# Designing a nanobody against a cupin domain protein

The target is an (S)-ureidoglycine aminohydrolase cupin domain-containing protein from Gammaproteobacteria.

Target sequence: MNQKLTVFRELDIQPVRDLPFFEEVLEGTPHTLTSKYYHDEQQGRISGEWEASVGAWRIDYKVWEFCHVLGGRCVIELEGCAPVTLAAGDTFIIEPGAKGKWTVLEDMKKNFVILLPAS

Starting nanobody, numbered sequentially along the chain: QVQLVESGGGLVQAGGSLRLSCAASGIDVSLNIMAWYRQDPGKQRALVARISSSGRTLYDDSVKGRFTISRDNAKNTVHLQMNSLKPEDTAVYYCNARWSGISLQYWGQGTQVTVSS

Backbone model:
Amino acid sequence: MNQKLTVFRELDIQPVRDLPFFEEVLEGTPHTLTSKYYHDEQQGRISGEWEASVGAWRIDYKVWEFCHVLGGRCVIELEGCAPVTLAAGDTFIIEPGAKGKWTVLEDMKKNFVILLPAS
Amino acid sequence: QVQLVESGGGLVQAGGSLRLSCAASGIDVSLNIMAWYRQDPGKQRALVARISSSGRTLYDDSVKGRFTISRDNAKNTVHLQMNSLKPEDTAVYYCNARWSGISLQYWGQGTQVTVSS
């Protein structure tokens, strides 16, 4: 299918609950829900919505990601860097090679765009 | 397109060993969480062993000390060394690849392991 416009609200997809952070969980018992509304497998581009409950986990990014916080609050602390608090309305980019800690202070929701590395 | 192809399954006597291999194409095993799952008839797939992109491993309690997951980045393969096999280890074993932090994963078609008493 070669669609040129994808409108997320018109899609009926089931969010996927993901617990892979369990072994890297640093605080609490967080979980995530991901609604993957757009996935161009050929170009490695993914977009959708993501939710996370309160907790903290280790991050080791292998992808490029743009995030737009829709609700809640988190702190991202990369190794060697000062922690950054992010809340509803904030936008940010995480690049491959980023390592650190993601702490969710209030159940959060974000839109995202992920670019997978070229294979 | 991503493909995961398992091999190395078969019939073995209890106490024996098998080495499962998973050859990946279209995805870089060094950037992914790689795992082996097992499936018994009528049940959901269950995690057996997992290795993160940084090399951290996790094993189901029933296989600790007997199974070892490993990754060969140069050959883009993942292995499961299965020692001291028991009849209870009989199942179809699946290779799984997952990107950390996002809901994107891939499955192989599975390989049968049968352990006779």

All structures and binding outcomes here are computed predictions, not measurements.

## Design 1: Arg98Asp

With Arg98Asp, the nanobody is expected to be a weaker binder than the starting design. Arg98, in CDR3, forms a salt bridge with the target's Asp18, and the mutant cannot be placed reliably on the target. Aspartate would turn an attractive pair into two negative charges, a likely reason for the loss. The starting sequence remains the working design, the basis for further mutations and comparisons.

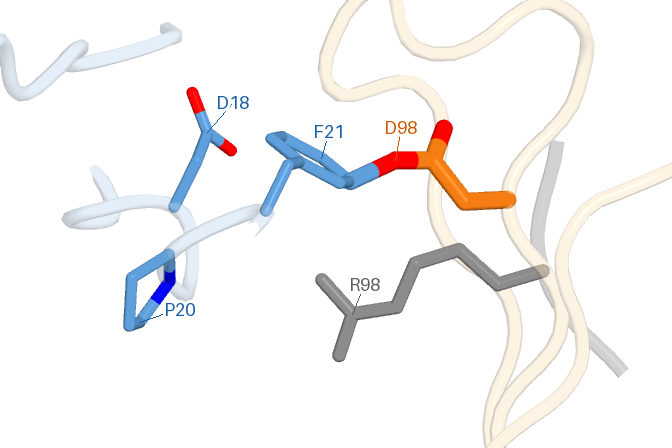
Arg98Asp beside the target's Asp18, Pro20 and Phe21, with the old side chain in gray, the new one in orange and target residues in blue. Here and below, any dashes link polar atoms that lie close in one sampled model; some don't hold up in repeat predictions, and the text doesn't count them.

## Design 2: Trp99Arg

Trp99Arg is expected to give a much weaker binder. The CDR3 tryptophan rests against the target's Lys62, Val63, Leu116 and Pro117, a largely nonpolar patch. With arginine, no dependable binding mode emerges. Arginine probably covers this surface poorly, and it would also bring a positive charge close to that lysine. Trp99 stays.

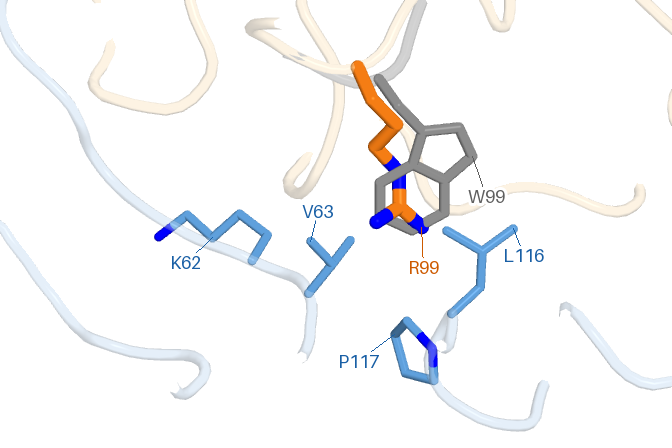
Trp99Arg with the target's Lys62, Val63, Leu116 and Pro117.

## Design 3: Arg98Gly/Ile102Phe/Tyr106Arg

The CDR3 combination Arg98Gly/Ile102Phe/Tyr106Arg is expected to be a far weaker binder, and its position on the target is uncertain. Glycine cannot keep the salt bridge to the target's Asp18, and phenylalanine may be too bulky where Ile102 meets the target's Ile114. Tyr106 has no consistent contact to lose. The three effects cannot be separated, and all three mutations are dropped.

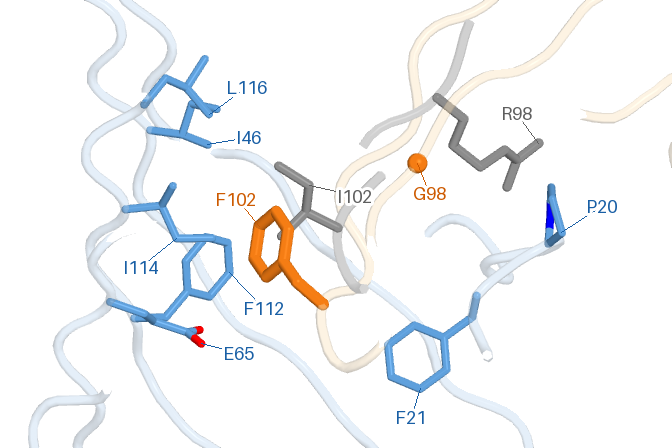
Ile102Phe and Arg98Gly among target residues including Phe21, Ile46, Phe112 and Ile114.

## Design 4: Ser53Thr

Ser53Thr is expected to bind about as well as the working design. Ser53, in CDR2, only grazes the target's Asp60 and Lys62. Threonine keeps the hydroxyl and adds a methyl group, and it hydrogen-bonds to the target's Glu23 and Asp60 while leaning against Lys62. These added contacts bring no clear predicted gain, so the working design keeps its serine.

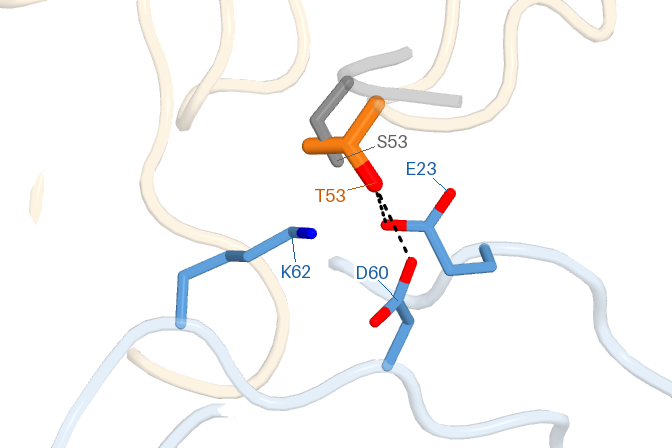
Ser53Thr with the target's Glu23, Asp60 and Lys62.

## Design 5: Arg98Tyr/Trp99Tyr/Ser103Gly

A much weaker binder is expected from Arg98Tyr/Trp99Tyr/Ser103Gly, which has no well-defined placement. These CDR3 mutations remove the charge that pairs with the target's Asp18, shrink the ring lying against its Val63 and Leu116, and delete the side chain touching its Thr34. Any of these could contribute, so the result does not tell us whether tyrosine alone could replace Trp99. The set is discarded.

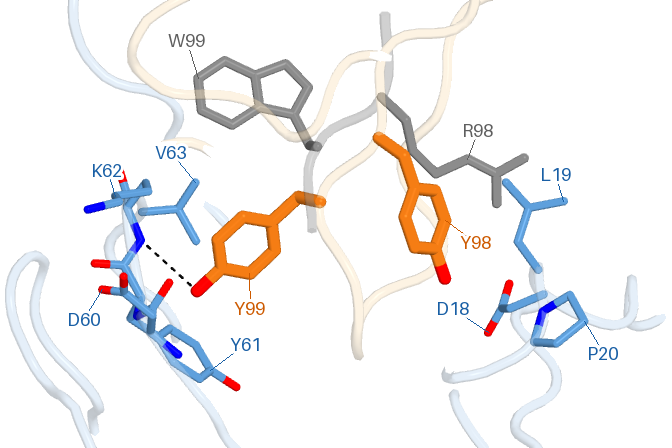
Trp99Tyr and Arg98Tyr near target residues including Asp18, Tyr61, Lys62 and Val63.

## Design 6: Gly101Lys

Gly101Lys is expected to make the nanobody a weaker binder. Gly101, in CDR3, has no persistent contact with the target, and the lysine variant yields no trustworthy complex, so contacts do not explain the result. A long, charged side chain may be hard to accommodate here. The mutation is not kept.

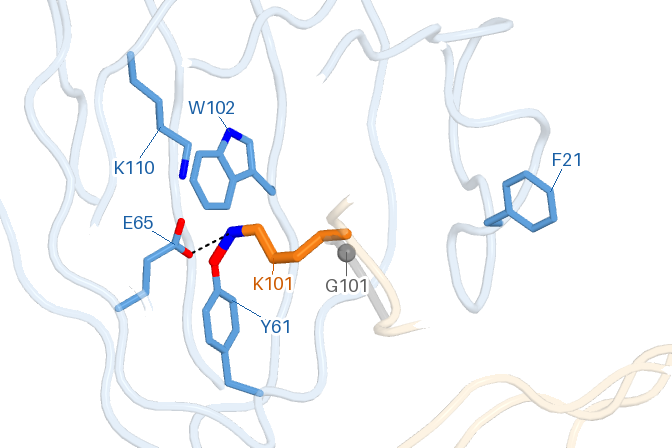
Gly101Lys near target residues including Phe21, Tyr61, Glu65 and Lys110.

## Design 7: Ser53Glu/Arg56Lys

The CDR2 pair Ser53Glu/Arg56Lys is expected to be a much weaker binder. Ser53 lightly brushes the target's Asp60 and Lys62, and Arg56 does the same to its Glu24. The mutant's orientation is unresolved. Lysine preserves the charge at 56, whereas glutamate at 53 would add negative charge near the target's Glu23 and Asp60. Repulsion is plausible, though neither mutation is tested alone, and both are set aside.

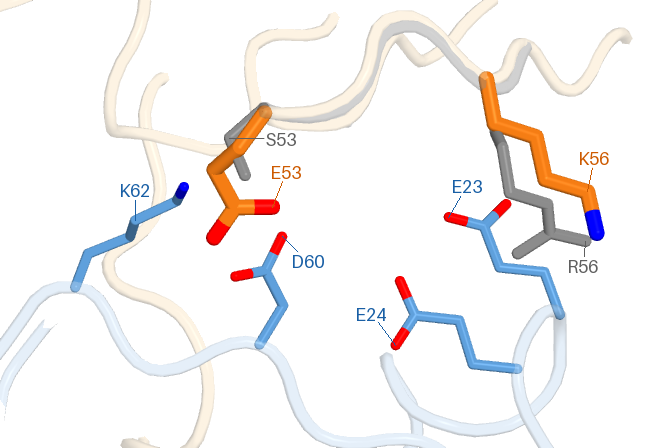
Ser53Glu/Arg56Lys laid onto the earlier design's pose, with the target's Glu23, Glu24, Asp60 and Lys62.

## Design 8: Arg56Ser/Ser103Thr/Leu104Tyr

For Arg56Ser/Ser103Thr/Leu104Tyr, the expectation is a far weaker binder, with no reliable bound arrangement. Serine removes a positive charge near the target's Glu24. In CDR3, Ser103 and Leu104 lie against the target's Thr34 and Ile46, respectively, and both replacements are larger. Crowding against these strand residues is one possibility, but no single mutation can be blamed. The working design is unchanged.

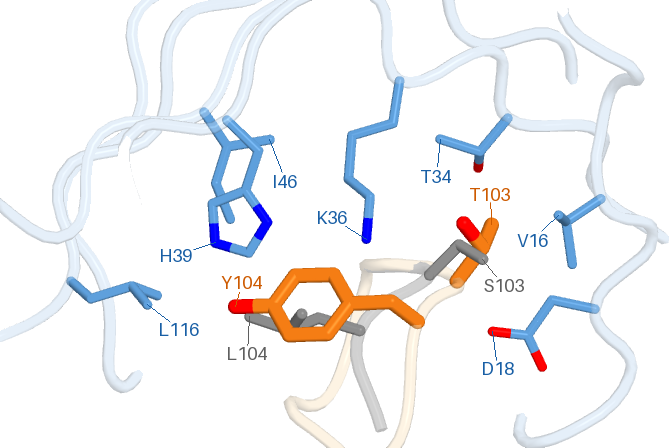
Ser103Thr and Leu104Tyr laid onto the earlier design's pose, near target residues including Thr34, Lys36, His39 and Ile46.

## Design 9: Leu31Thr/Ser103Arg/Leu104Asp

Leu31Thr/Ser103Arg/Leu104Asp is expected to be a substantially weaker binder. It alters the CDR1 contact with the target's Pro117 and the CDR3 contacts with its Thr34 and Ile46, and no convincing complex remains. Two leucines give way to polar or charged residues, and a small serine to a long arginine. Together these probably suit the surface poorly, since burying a charge against nonpolar groups is costly. None is retained.

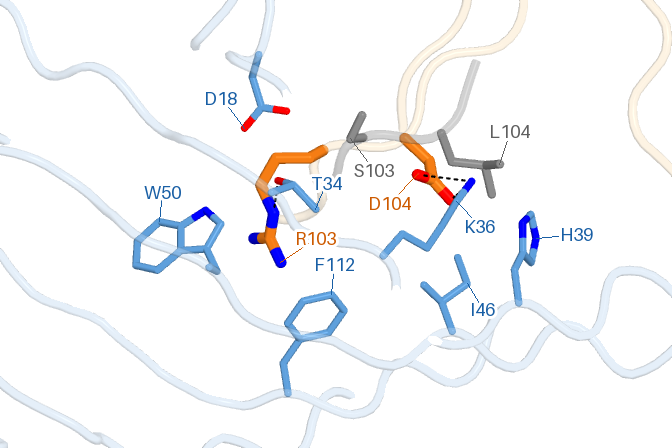
Ser103Arg and Leu104Asp near target residues including Asp18, Thr34, Lys36 and Ile46.

## Design 10: Tyr106Ala

Tyr106Ala is expected to produce a much weaker binder. Tyr106 makes no lasting contact with the target, yet the alanine variant cannot be positioned with confidence. The contacts offer no explanation. One possibility is that the ring supports the shape of CDR3 from within the nanobody. The tyrosine is kept.

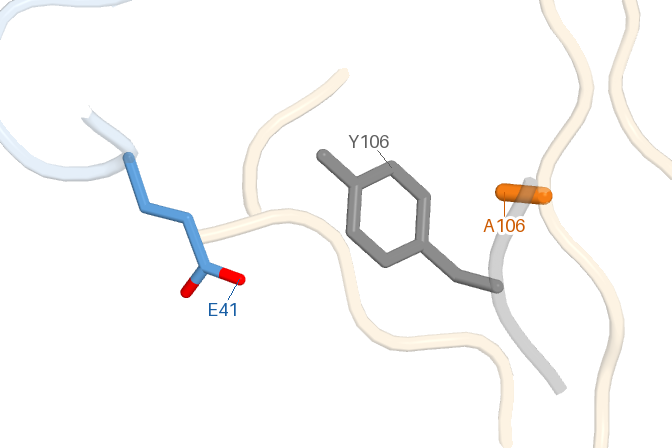
Tyr106Ala with the target's Glu41.

## Design 11: Ile102Ala

With Ile102Ala, a weaker binder is expected. Ile102 sits against the target's Ile114, while alanine only just reaches that residue and Val63. The rest of the interface shifts too. The binder's Ile33 gains contact with the target's Phe22 and Glu23, and its Arg56 forms a salt bridge with Glu24, but its Arg98 loses the bridge to Asp18. Isoleucine's bulk probably both fills nonpolar space and helps seat CDR3. Ile102 stays.

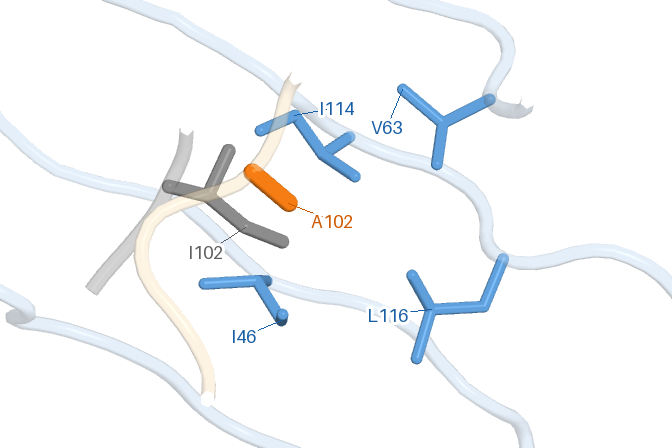
Ile102Ala with the target's Ile46, Val63, Ile114 and Leu116.

## Design 12: Gly101Leu

The Gly101Leu variant is expected to be a far weaker binder. Glycine has no regular contact to give up, and the leucine variant has no dependable placement, leaving the cause open. Uncharged leucine fares poorly as well as lysine, so charge cannot be the whole story at this position. The mutation is dropped.

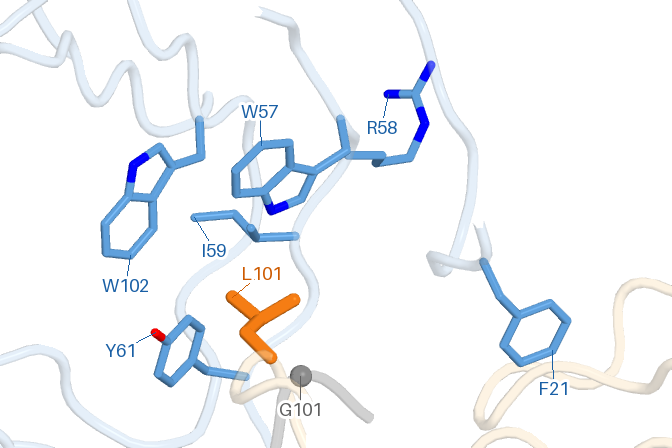
Gly101Leu near target residues including Phe21, Trp57, Ile59 and Tyr61.

## Design 13: Gly101Pro

Gly101Pro is expected to yield a much weaker binder, without a settled position on the target. Again, no lost contact accounts for it. Proline restricts the backbone and removes its amide hydrogen, which may prevent a loop shape that glycine allows. The working design is unchanged.

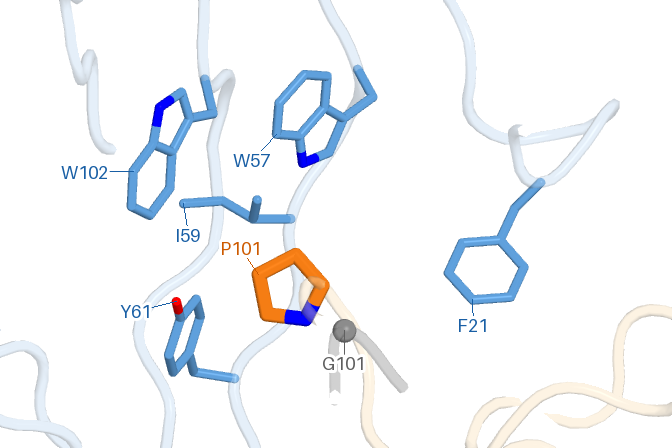
Gly101Pro near target residues including Phe21, Trp57, Ile59 and Tyr61.

## Design 14: Leu104Ser

Leu104Ser is expected to be a weaker binder. Leu104 makes a hydrophobic contact with the target's Ile46, and the serine variant's binding mode is unclear. A short, polar side chain probably cannot replace that contact. Because this mutation stands alone, it shows more directly than designs 8 and 9 that the predictions favor leucine here, and Leu104 is retained.

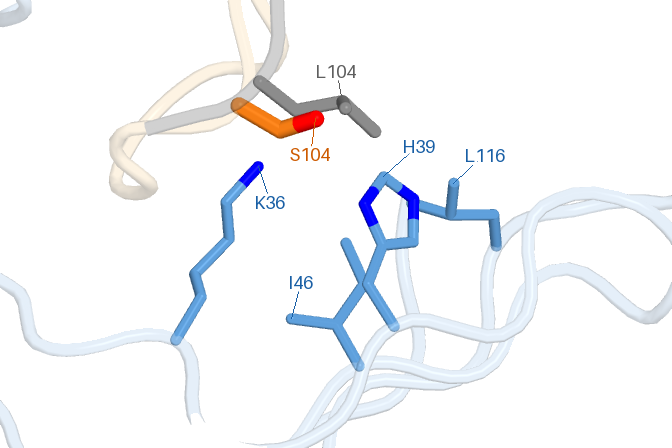
Leu104Ser with the target's Lys36, His39, Ile46 and Leu116.

## Design 15: Gly101Gln

Gly101Gln is expected to make the nanobody a stronger binder. Where glycine had no steady partner, glutamine hydrogen-bonds to the backbone of the target's Asp60 and lies along Tyr61 and Val63. Elsewhere, the binder's Leu31 gains contact with the target's Lys62, and its Ser52 and Ser53 hydrogen-bond to Glu23.

The site evidently has room for a side chain of the right kind. Glutamine's neutral amide may be the key: leucine and proline side chains cannot make that hydrogen bond, and lysine brings a charge and a longer reach. This becomes the working design.

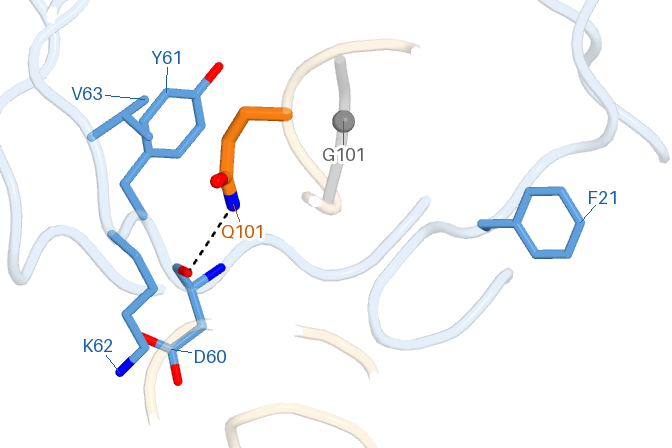
Gly101Gln with the target's Phe21, Asp60, Tyr61, Lys62 and Val63.

## Design 16: Ser53Thr/Ser54Met/Ser103Pro

Added to the working design, Ser53Thr/Ser54Met/Ser103Pro is expected to give a stronger binder. In CDR2, Thr53 keeps serine's hydrogen bond to the target's Glu23, adds one to Asp60 and touches Lys62. Ser54 only skimmed the target's Glu23 and Asp60, whereas Met54 stretches across Arg58 and Asp60.

In CDR3, Ser103 had come to hydrogen-bond with the target's Asp18 and, through its own backbone, with Lys36. Pro103 trades those bonds for a fit against Val16, Asp18 and Thr34. The binder's Gln101 also gains a hydrogen bond to the backbone of the target's Lys62, while its Ile102 loses contact with Lys36.

Broader packing may underlie the gain, but the credit belongs to the set. Ser53Thr alone made little difference in the earlier background of design 4. All three mutations are carried forward.

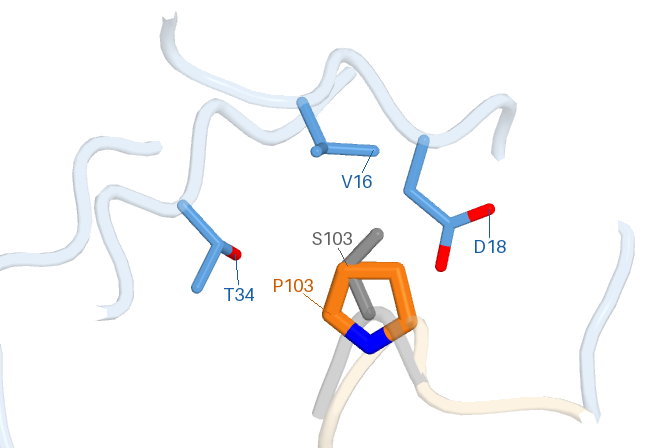
Ser103Pro with the target's Val16, Asp18 and Thr34.

## Design 17: Asn32Val/Arg50Trp

A stronger binder is expected from Asn32Val/Arg50Trp. Position 32, in CDR1, has no consistent target contact before or after. Arg50, in CDR2, began with a salt bridge to the target's Glu23, but in the working design it merely grazes Phe21 and Phe22. Trp50 rests against Phe22, and an aromatic ring seems a better partner for it than a charged group. An indirect contribution from Val32 cannot be excluded. Both mutations join the working design.

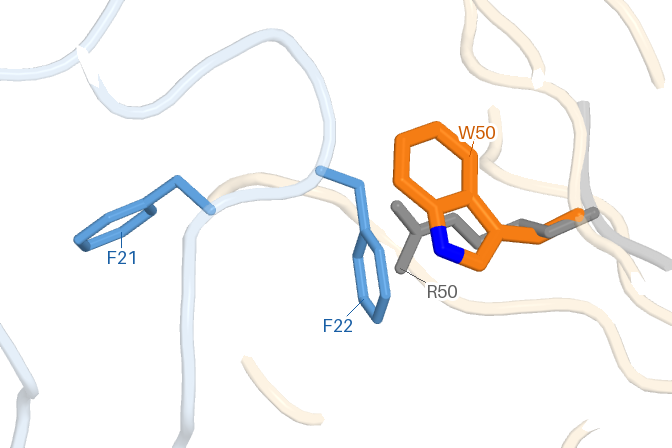
Arg50Trp with the target's Phe21 and Phe22.

## Design 18: Thr53Gly/Ile102Leu

Thr53Gly/Ile102Leu is expected to be a weaker binder. Glycine gives up Thr53's hydrogen bonds to the target's Glu23 and Asp60 and its contact with Lys62. Leu102 still meets the target's Ile46 and Ile114, but misses Phe112, which isoleucine reaches. A hydrogen bond to the target's Glu23 is also lost at the binder's Ser52 and gained at its Ser100. Either mutation could account for the decline, and neither is kept.

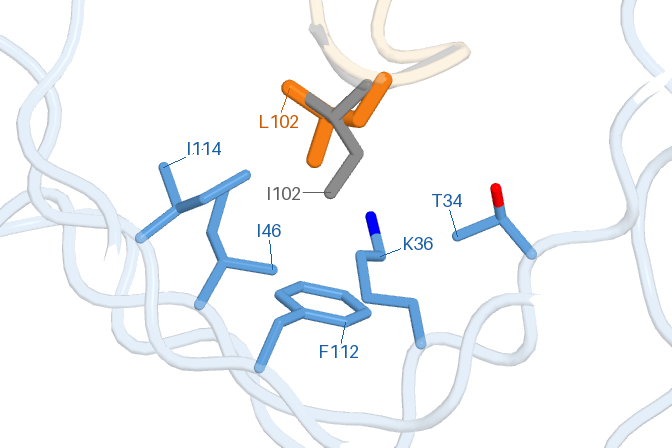
Ile102Leu with the target's Thr34, Lys36, Ile46, Phe112 and Ile114.

## Design 19: Thr53Asn

With Thr53Asn, the nanobody is expected to be a weaker binder. Asparagine still touches the target's Lys62, but the hydrogen bonds to Glu23 and Asp60 disappear. Although its amide can donate hydrogen bonds, it apparently lacks the geometry that lets threonine's hydroxyl reach these acidic residues. Thr53 stays.

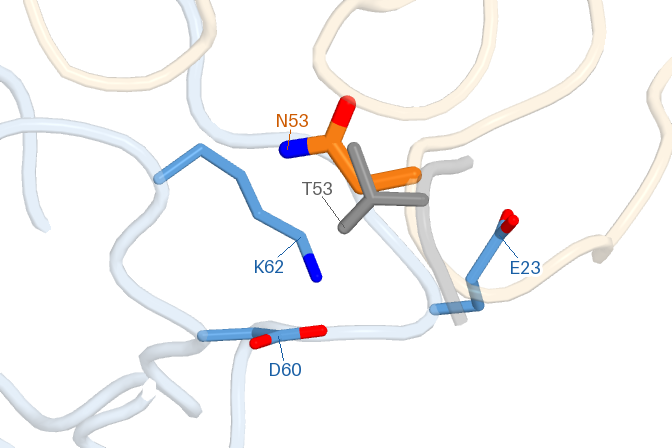
Thr53Asn with the target's Glu23, Asp60 and Lys62.

## The final design and what the target favors

The best overall is design 17, which carries Asn32Val/Arg50Trp/Ser53Thr/Ser54Met/Gly101Gln/Ser103Pro. It is expected to be a much stronger binder than the starting nanobody, and its interface is predicted with confidence.

Final sequence: QVQLVESGGGLVQAGGSLRLSCAASGIDVSLVIMAWYRQDPGKQRALVAWISTMGRTLYDDSVKGRFTISRDNAKNTVHLQMNSLKPEDTAVYYCNARWSQIPLQYWGQGTQVTVSS

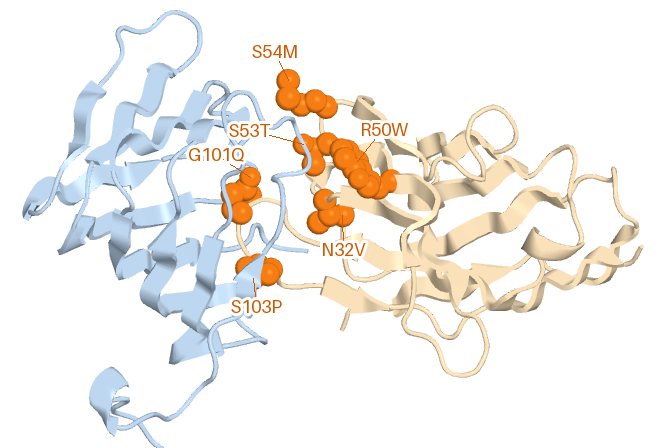
The final complex, with the target in pale blue, the binder in pale orange and side chains that differ from the start as orange spheres.

In CDR3, the predictions favor a positive charge at 98, where arginine pairs with the target's Asp18, and a large aromatic at 99, where tryptophan covers Val63, Leu116 and Pro117. At 101 they favor glutamine, whose neutral amide reaches the target's backbone at Asp60. The target's strands are met by nonpolar side chains: the binder's Ile102 against Ile46, Phe112 and Ile114, its Pro103 against Val16, Asp18 and Thr34, and its Leu104, in the final complex, against His39.

In CDR2, the predictions favor small hydroxyl side chains at 52 and 53 facing the target's Glu23, with Thr53 also reaching Asp60. Nonpolar groups surround these: the binder's Trp50 and Ile33 against the target's Phe22, its Met54 across Arg58 and Asp60, and its Leu31 against Lys62 and Pro117. Val32, Trp50, Met54 and Pro103 are supported only as parts of combinations.

The predictions disfavor reversing the charge at 98, placing arginine at 99, shrinking 102 or 104, and putting lysine, leucine or proline at 101. Asparagine at 53 also does poorly, as do combinations containing glutamate or glycine there. Finally, they favor keeping the binder's Tyr106, even though it has no steady contact with the target.